The target is a HEAT repeat domain-containing protein from an unclassified Streptomyces.

Target sequence: MRDGDLLPEITRALLSLAEAPDADVRGEAAAALAGSPDRTPAVADALAVLLGEDNQLVRLEAAYGLALRDDPRTAEAIERVGPLGDGFEHDPRVDGLWRWRWRNGNSPGE

Starting binder, a nanobody numbered sequentially along its chain: DVQLQESGGGLVQAGGSLRLSCAASGSISRFYNMGWWRQAPGKEREFVARIDNRSEIQLADSVKGRFTISIDSAENTLALQMNRLKPEDTAVYYCFAEDFGKYWGQGTQVTVSS

Modelled complex:
């Protein structure tokens, strides 16, 4: 990370955008927060809130961000994403969530 | 909406073999995990085998060396080859798949006589 000194300021801006009134803005913030090198609890908590978004792709970003942080809410996050349908066969976020679930939950019929 | 349909169950003598198949109503490539569970009378459903979208396989200890799980992409089916069957393998076998949703088949009866 070339701009590590600016990370807290960037995080504060992204957290604010995650609460914006425009759903498209919140969705963009979700993607940025999920991919952020910031591993503080504030980012994980914001990602958990974003699991409530109507847009499934935003929920997928949030769930993926939690999985990258090995957050204990990741199992619930996967349930909140819901069935994906076609088009995700090679999606790296889906692969990452699946790998997390494989490591942490081996019983498909809970 | 995903539908799974098992076939290939039946009555077989101990030591024999059966091959179960599970057909999916949509493309099987959408699932990141598929597998088989079984339930004997009066018992809870138990894990048998699973295969993921990277072809990584897990088998229950009780079936290792005897059962093989595979995907036939051309036929769009999941298969379970069951060899050296024992009476304790007697159960209803359920196909399972997930794409973050969870889908179960109706089950197929396997009965192994001594």
């Amino acid at each position: 990370m070339r701009d590590g000194d600016l990370l807290p300021e960037i995080t504060r801006a992204l957290l604010s955008l995650a609460e914006a009134p425009d759903a498209d803005v919140r969705g963009e913030a979700a993607a940025a927060l999920a991919g952020s090198p910031d591993r503080t609890p504030a980012v994980a908590d914001a990602l958990a809130v974003l699991l409530g978004e109507d847009n499934q792709l935003v929920r997928l970003e949030a769930a993926y961000g939690l999985a990258l942080r090995d957050d204990p809410r990741t199992a619930e996050a996967i349930e909140r994403v819901g069935p994906l349908g076609d088009g995700f066969e090679h999606d790296p976020r889906v692969d990452g969530l699946w790998r997390w679930r494989w490591r942490n939950g081996n019983s498909p019929g809970e | 909406d995903v539908q799974l349909q098992e076939s290939g169950g039946g009555l077989v003598q101990a030591g024999g073999s059966l091959r179960l198949s599970c057909a999916a109503s949509g493309s099987i490539s959408r699932f990141y995990n598929m597998g088989w569970w079984r339930q004997a009378p009066g018992k809870e459903r138990e894990f048998v085998a699973r295969i993921d979208n990277r072809s990584e396989i897990q088998l229950a200890d009780s079936v290792k060396g005897r059962f093989t799980i595979s995907i036939d992409s051309a036929e769009n089916t999941l298969a379970l080859q069951m060899n050296r069957l024992k009476p304790e393998d007697t159960a209803v076998y359920y196909c399972f798949a997930e794409d973050f949703g969870k889908y179960w088949g109706q089950g197929t009866q396997v009965t192994v006589s001594s």

All structures and binding changes described here are computational predictions rather than experimental observations.

## Mutant 1

If Ser27 to Arg, Asn53 to Leu and Gly101 to Ser are introduced into the binder, the predicted verdict is impaired binding. Ser27 in CDR1 has no stable contact, Asn53 in CDR2 grazes target Trp98, and Gly101 in CDR3 brushes target Gly82 and Pro83. The mutant cannot be placed reliably, and these light contacts do not explain why. The starting design remains the baseline.

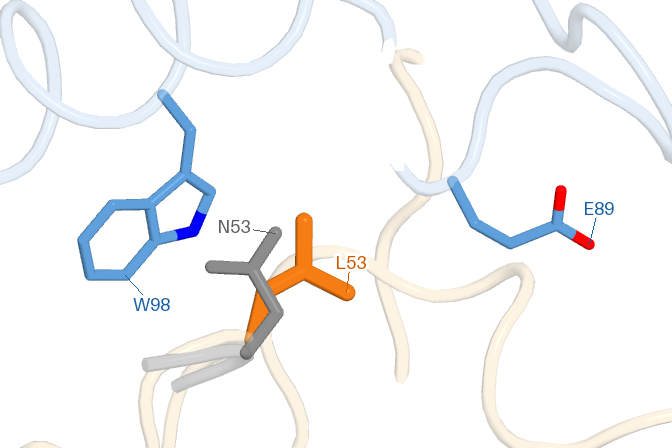
Binder Asn53 to Leu near target Glu89 and Trp98, with the old side chain gray, the new one orange and target residues blue. Dashes in these pictures mark polar contacts in a single prediction; only those that persist from model to model count as bonds in the text.

## Mutant 2

For Asn53 to Met, Phe96 to Leu and Phe100 to Tyr, the computed call is weaker binding than the baseline. Binder Phe96 rests on target Pro108, while Phe100 lies against a hydrophobic patch of target Ile78, Val81, Leu84, Val94 and Leu97. No dependable complex emerges. Burying a tyrosine hydroxyl in that patch could be costly, though the mutation is not tested alone.

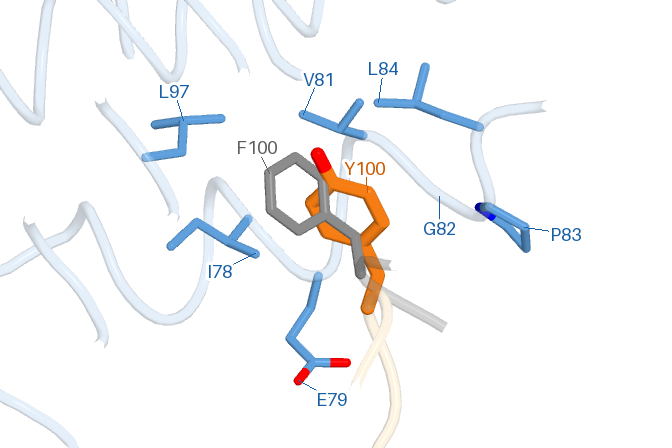
Binder Phe100 to Tyr beside target Ile78, Val81, Leu84 and Leu97.

## Mutant 3

When it comes to Ser27 to Arg with Ser29 to Asn, predicted binding stays about where it was. Binder Arg27 gains a salt bridge to Glu89 in a target loop, which Asn29 only skims, as the serine did. Elsewhere, binder Arg50 loses its hydrogen bond to the backbone of target Asn106. The gain and loss may cancel, and the baseline stands.

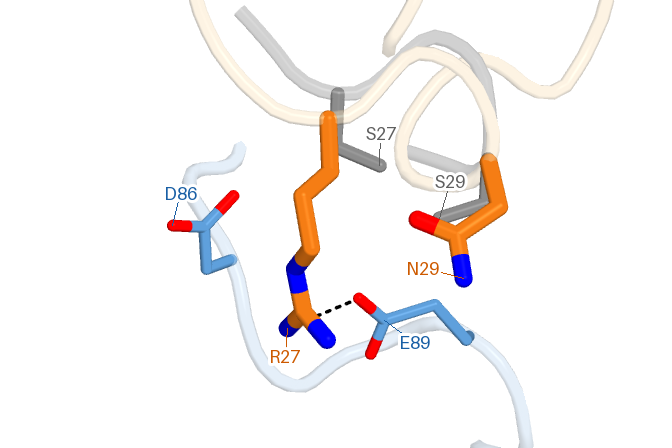
Binder Ser27 to Arg and Ser29 to Asn near target Asp86 and Glu89.

## Mutant 4

If the binder undergoes Arg30 to Ser, Tyr32 to Ala and Phe100 to Arg, the complex is expected to form less readily. In the baseline, CDR1 meets target Gly85 through Arg30 and target Trp98 through Tyr32. The mutant's position is uncertain, but it shrinks both side chains and presents a charge to the hydrophobic patch, a plausible liability.

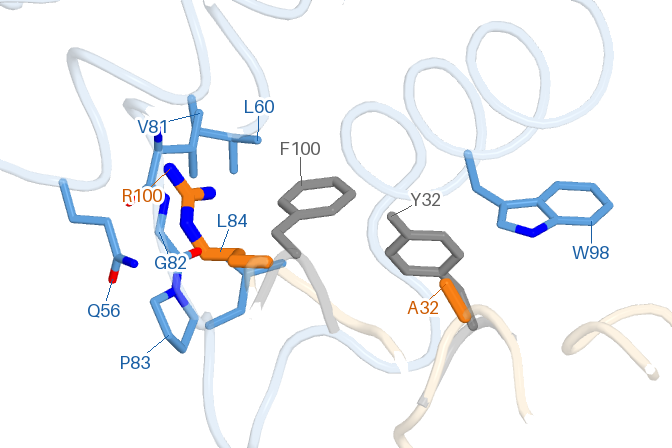
Binder Phe100 to Arg and Tyr32 to Ala, laid onto the baseline pose, with target Val81, Leu84 and Trp98.

## Mutant 5

The variant carrying Arg50 to Asp, Phe96 to Ile and Gly101 to Trp has lower predicted affinity than the baseline. Binder Arg50, in CDR2, lies against target Trp102 and hydrogen-bonds to target Asn106. The model finds no convincing arrangement for the mutant. A short aspartate may not reach those partners, and tryptophan may crowd the space glycine leaves open.

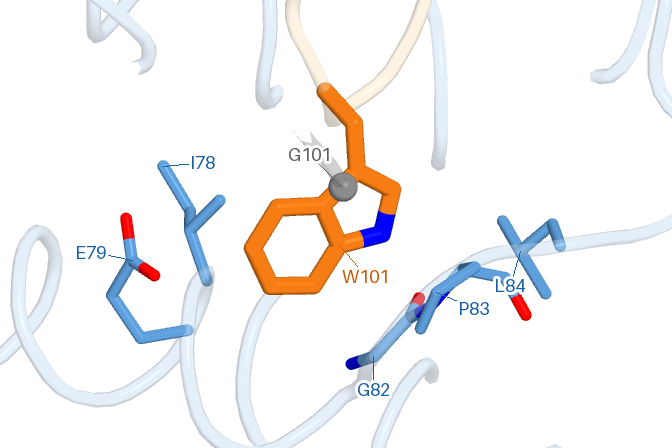
Binder Gly101 to Trp near target Glu79, Gly82 and Pro83.

## Mutant 6

If Asp52 to Ile and Lys102 to Asp are introduced, binding is predicted to suffer. Binder Asp52 touches target Trp102. Binder Lys102, in CDR3, forms a salt bridge with target Glu79 but also sits near the positive target Arg101. The mutant has no trustworthy placement. In the baseline geometry, reversing the charge would turn attraction to Glu79 into repulsion, which may outweigh any relief near Arg101.

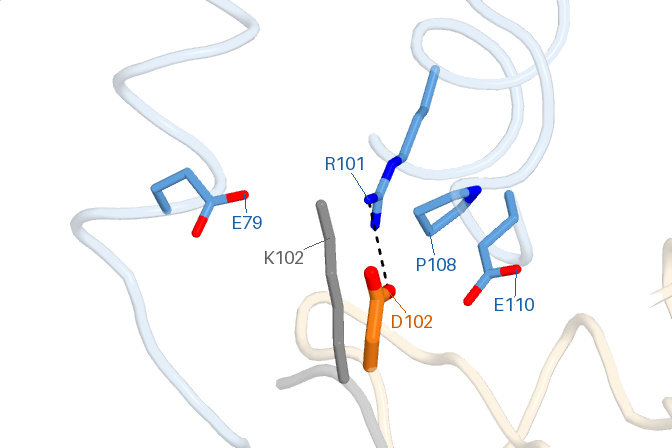
Binder Lys102 to Asp with target Glu79, Arg101, Pro108 and Glu110.

## Mutant 7

For Arg50 to Gly, Glu98 to Arg and Phe100 to Glu, the computed call is weakened binding. The mutant finds no settled position, and each mutation offers a possible reason. Glycine removes the side chain that meets target Trp102, arginine replaces the binder's salt-bridge partner for target Arg101 with a like charge, and glutamate suits the hydrophobic patch poorly.

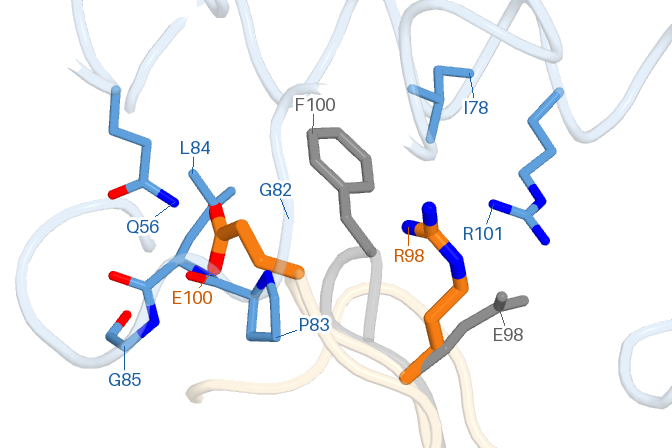
Binder Phe100 to Glu and Glu98 to Arg, laid onto the baseline pose, with target Ile78, Leu84 and Arg101.

## Mutant 8

With Tyr32 to Pro and Phe100 to Leu, predicted binding gets much better. Binder Leu100 keeps the phenylalanine's hydrophobic partners and adds a backbone hydrogen bond to target Arg101. Binder Pro32 gives up a backbone hydrogen bond to target Trp98 but still rests on it and also reaches target Val94.

The binder shifts, so that its Ser27 meets target Glu89, its Ser29 meets target His90, and its Arg30 leaves target Gly85 to hydrogen-bond with the backbone of target Leu84. Binder Asp52 moves off target Trp102, and binder Arg50 loses its backbone partner at target Asn106. A branched leucine and a rigid proline may allow a closer fit, though their shares cannot be separated. This mutant becomes the baseline.

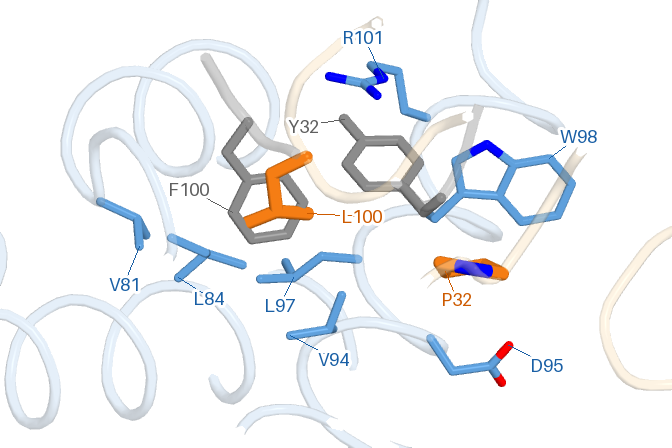
Binder Phe100 to Leu and Tyr32 to Pro with target Val81, Leu84, Val94, Leu97, Trp98 and Arg101.

## Mutant 9

If the binder undergoes Asp52 to Glu, Asp99 to Gly and Leu100 to His, the complex is expected to form far less readily. Binder Asp52 now pairs with target Arg99, and the backbones of binder Asp99 and Leu100 hydrogen-bond to target Arg101. The mutant is not reliably docked. Glycine could loosen this stretch of CDR3, while histidine brings polar atoms to the hydrophobic patch.

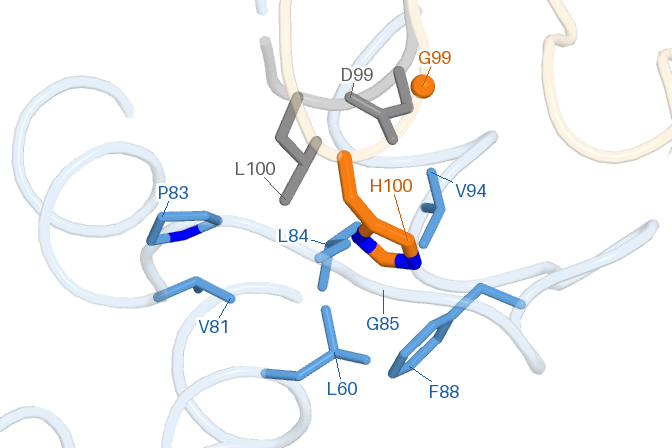
Binder Leu100 to His and Asp99 to Gly, laid onto the baseline pose, with target Val81, Leu84 and Val94.

## Mutant 10

The variant with Arg54 to Lys, Asp99 to His and Gly101 to Glu shows sharply decreased predicted affinity. Binder Arg54, in CDR2, forms a salt bridge with target Asp95 despite lying against the like-charged target Arg99. Lysine preserves the charge, yet no credible complex results. Either arginine's shape matters or the CDR3 changes disturb the loop around binder Leu100; the contacts cannot settle which.

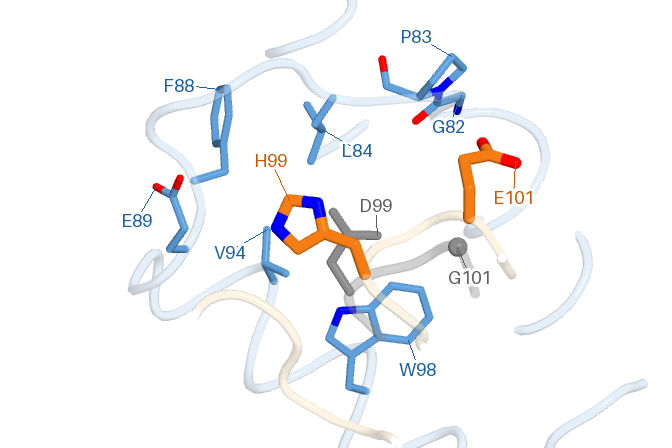
Binder Asp99 to His and Gly101 to Glu with target Pro83, Leu84, Val94 and Trp98.

## Mutant 11

If Ser29 to Ile, Asp52 to Gln and Arg54 to Asp are introduced, the predicted verdict is severe impairment. Binder Ser29 shares a backbone hydrogen bond with target His90, and the two charged residues pair with target Arg99 and Asp95. The mutant's placement is unresolved. It probably forfeits both salt bridges and sets one aspartate against another.

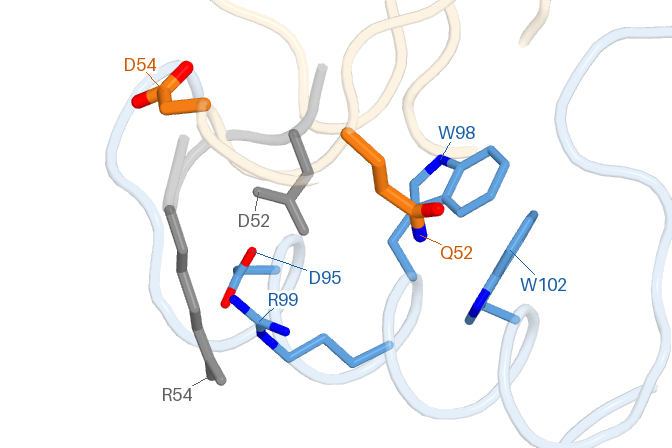
Binder Asp52 to Gln and Arg54 to Asp with target Asp95, Trp98, Arg99 and Trp102.

## Mutant 12

For Arg30 to Ile, Asp52 to Leu and Arg54 to Asn, the computed call is much weaker binding. Again the model cannot seat the binder with any certainty. The charges behind both CDR2 salt bridges are gone, and isoleucine lacks a side-chain donor for the backbone of target Leu84. Together these losses may be too much to absorb.

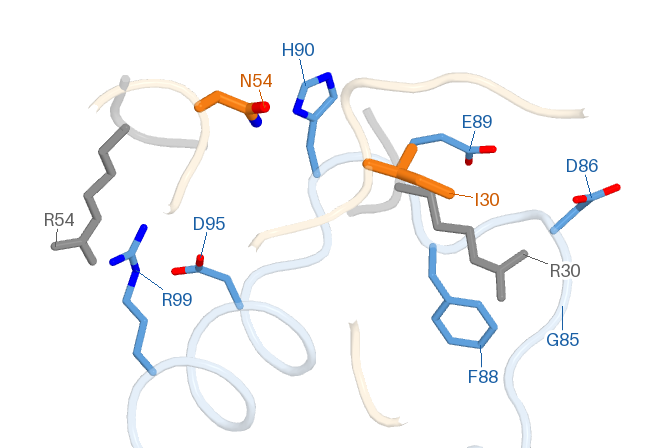
Binder Arg30 to Ile and Arg54 to Asn, laid onto the baseline pose, with target Gly85, Glu89, Asp95 and Arg99.

## Mutant 13

When it comes to Asp52 to Ile, Asn53 to Leu and Lys102 to Asp, predicted binding gets better. Binder Ile52 trades the salt bridge for contact with target Trp98 and Trp102. Binder Leu53 trades hydrogen bonds to target Asp95 and Arg99 for packing against Asp95 and Trp98. Binder Asp102 reaches target Pro108, while binder Arg54 gains a hydrogen bond to target His90 and escapes the repulsion of Arg99. CDR1 loses some packing.

All three mutations appeared in mutants 1 or 6, which fared worse. Here the two aliphatic residues can cover the tryptophans together, and binder Lys102 has no salt bridge left to lose in the shifted pose. Either difference may explain the reversal. All three are carried forward.

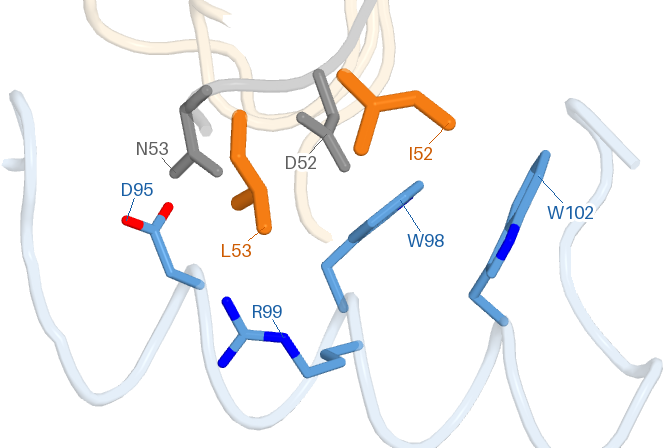
Binder Asn53 to Leu and Asp52 to Ile with target Asp95, Trp98, Arg99 and Trp102.

## Mutant 14

If the binder undergoes Arg30 to Glu, Asn33 to Met and Gln58 to Ile, the complex is expected to form less readily. Binder Glu30 loses the hydrogen bond to target Leu84 and sits near the negative target Asp86. Binder Met33 keeps contact with target Trp98 and adds target Gly109, while position 58 has no lasting contact either way. Binder Glu98 also loses its salt bridge, and Leu100 parts from target Val94. Charge reversal beside an acidic loop is a likely contributor, and the baseline is kept.

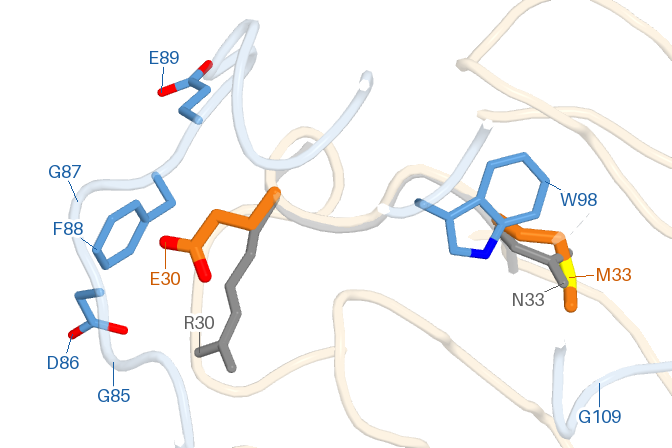
Binder Arg30 to Glu and Asn33 to Met with target Asp86, Glu89, Trp98 and Gly109.

## Mutant 15

The variant with Arg50 to Asn, Leu53 to Asn and Phe96 to Ser has far lower predicted affinity. In the baseline, binder Arg50 and Phe96 both engage target Gly109, and Arg50 and Leu53 lie against the target's tryptophans. The mutant has no well-defined binding mode, perhaps because its small polar side chains leave these surfaces uncovered.

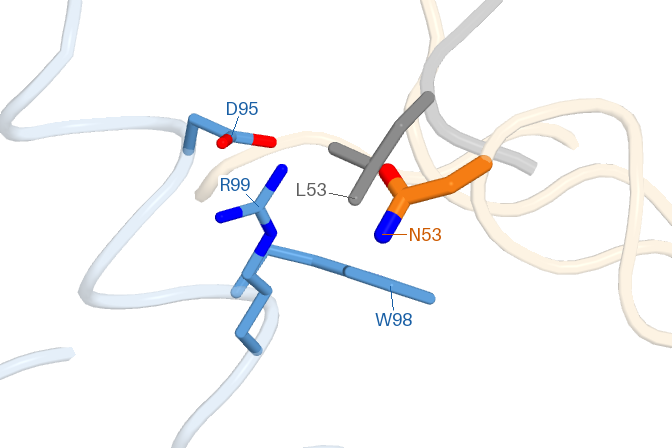
Binder Leu53 to Asn with target Asp95, Trp98 and Arg99.

## Mutant 16

If Gly26 to His, Ser29 to Asn and Arg54 to Tyr are introduced, the predicted verdict is improvement. Binder Tyr54 replaces the salt bridge to target Asp95 with a hydrogen bond and packs against both Asp95 and target His90. Binder Asn29 settles onto target Glu89 and His90, with a backbone hydrogen bond to the latter, and binder Arg30 gains packing on target Leu84 and Phe88. His26, like the glycine, only brushes target Asp86. Closer contact along this target loop may account for the gain, although no mutation is isolated. All three are kept.

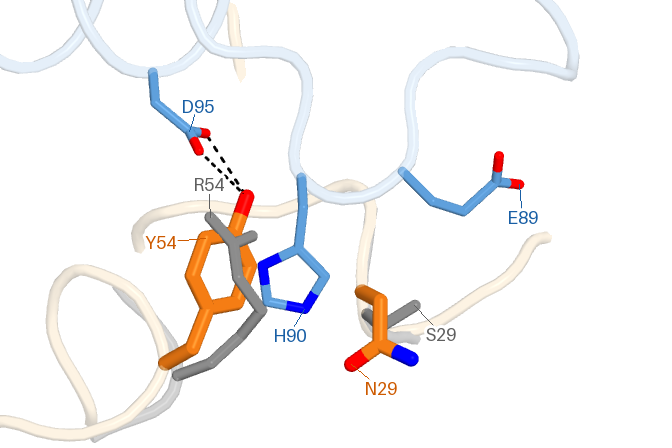
Binder Arg54 to Tyr and Ser29 to Asn with target Glu89, His90 and Asp95.

## What the predictions favor

Mutant 16, which also carries the mutations of mutants 8 and 13, is the best design overall. Its interface is modelled with confidence, and its predicted binding is far better than that of the starting nanobody.

Its sequence: DVQLQESGGGLVQAGGSLRLSCAASHSINRFPNMGWWRQAPGKEREFVARIILYSEIQLADSVKGRFTISIDSAENTLALQMNRLKPEDTAVYYCFAEDLGDYWGQGTQVTVSS

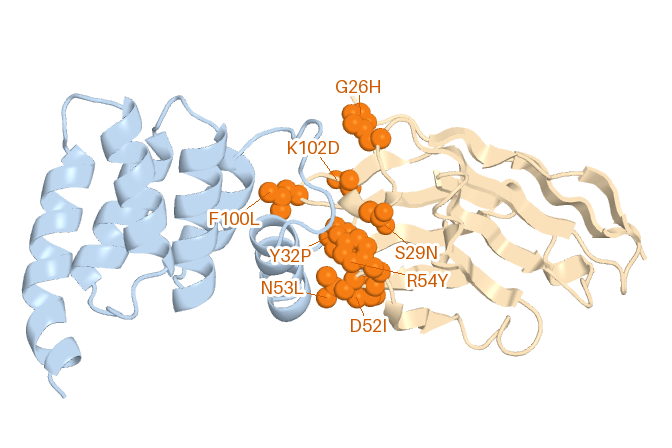
The whole final complex, with the target pale blue, the binder pale orange and the side chains that differ from the start as orange spheres.

The predictions favor a nonpolar residue, here leucine, at binder position 100, against target Ile78, Val81, Leu84, Val94 and Leu97. Target Trp98 and Trp102, on a helix, suit a cover of binder Pro32, Ile52 and Leu53, flanked by Asn33 and the long Arg50. Binder Glu98 supplies a negative partner for target Arg101, and binder Tyr54 offers both a ring and a hydroxyl to the site formed by target His90 and Asp95. Binder Asn29 and Arg30 hydrogen-bond to the backbone of the target loop from Leu84 to His90, while binder Trp37, Phe96 and Asp102 meet the stretch from target Pro108 to Glu110.

The predictions argue against polar or charged side chains at binder position 100, a negative charge at 30, a positive one at 98, and smaller residues at 50 or 96. Every mutant that alters binder Asp99 or Gly101 also fares worse. Because the mutations come in groups, these preferences are inferences, and positions 52, 53 and 102 show how much a residue's value can depend on its neighbors and the pose.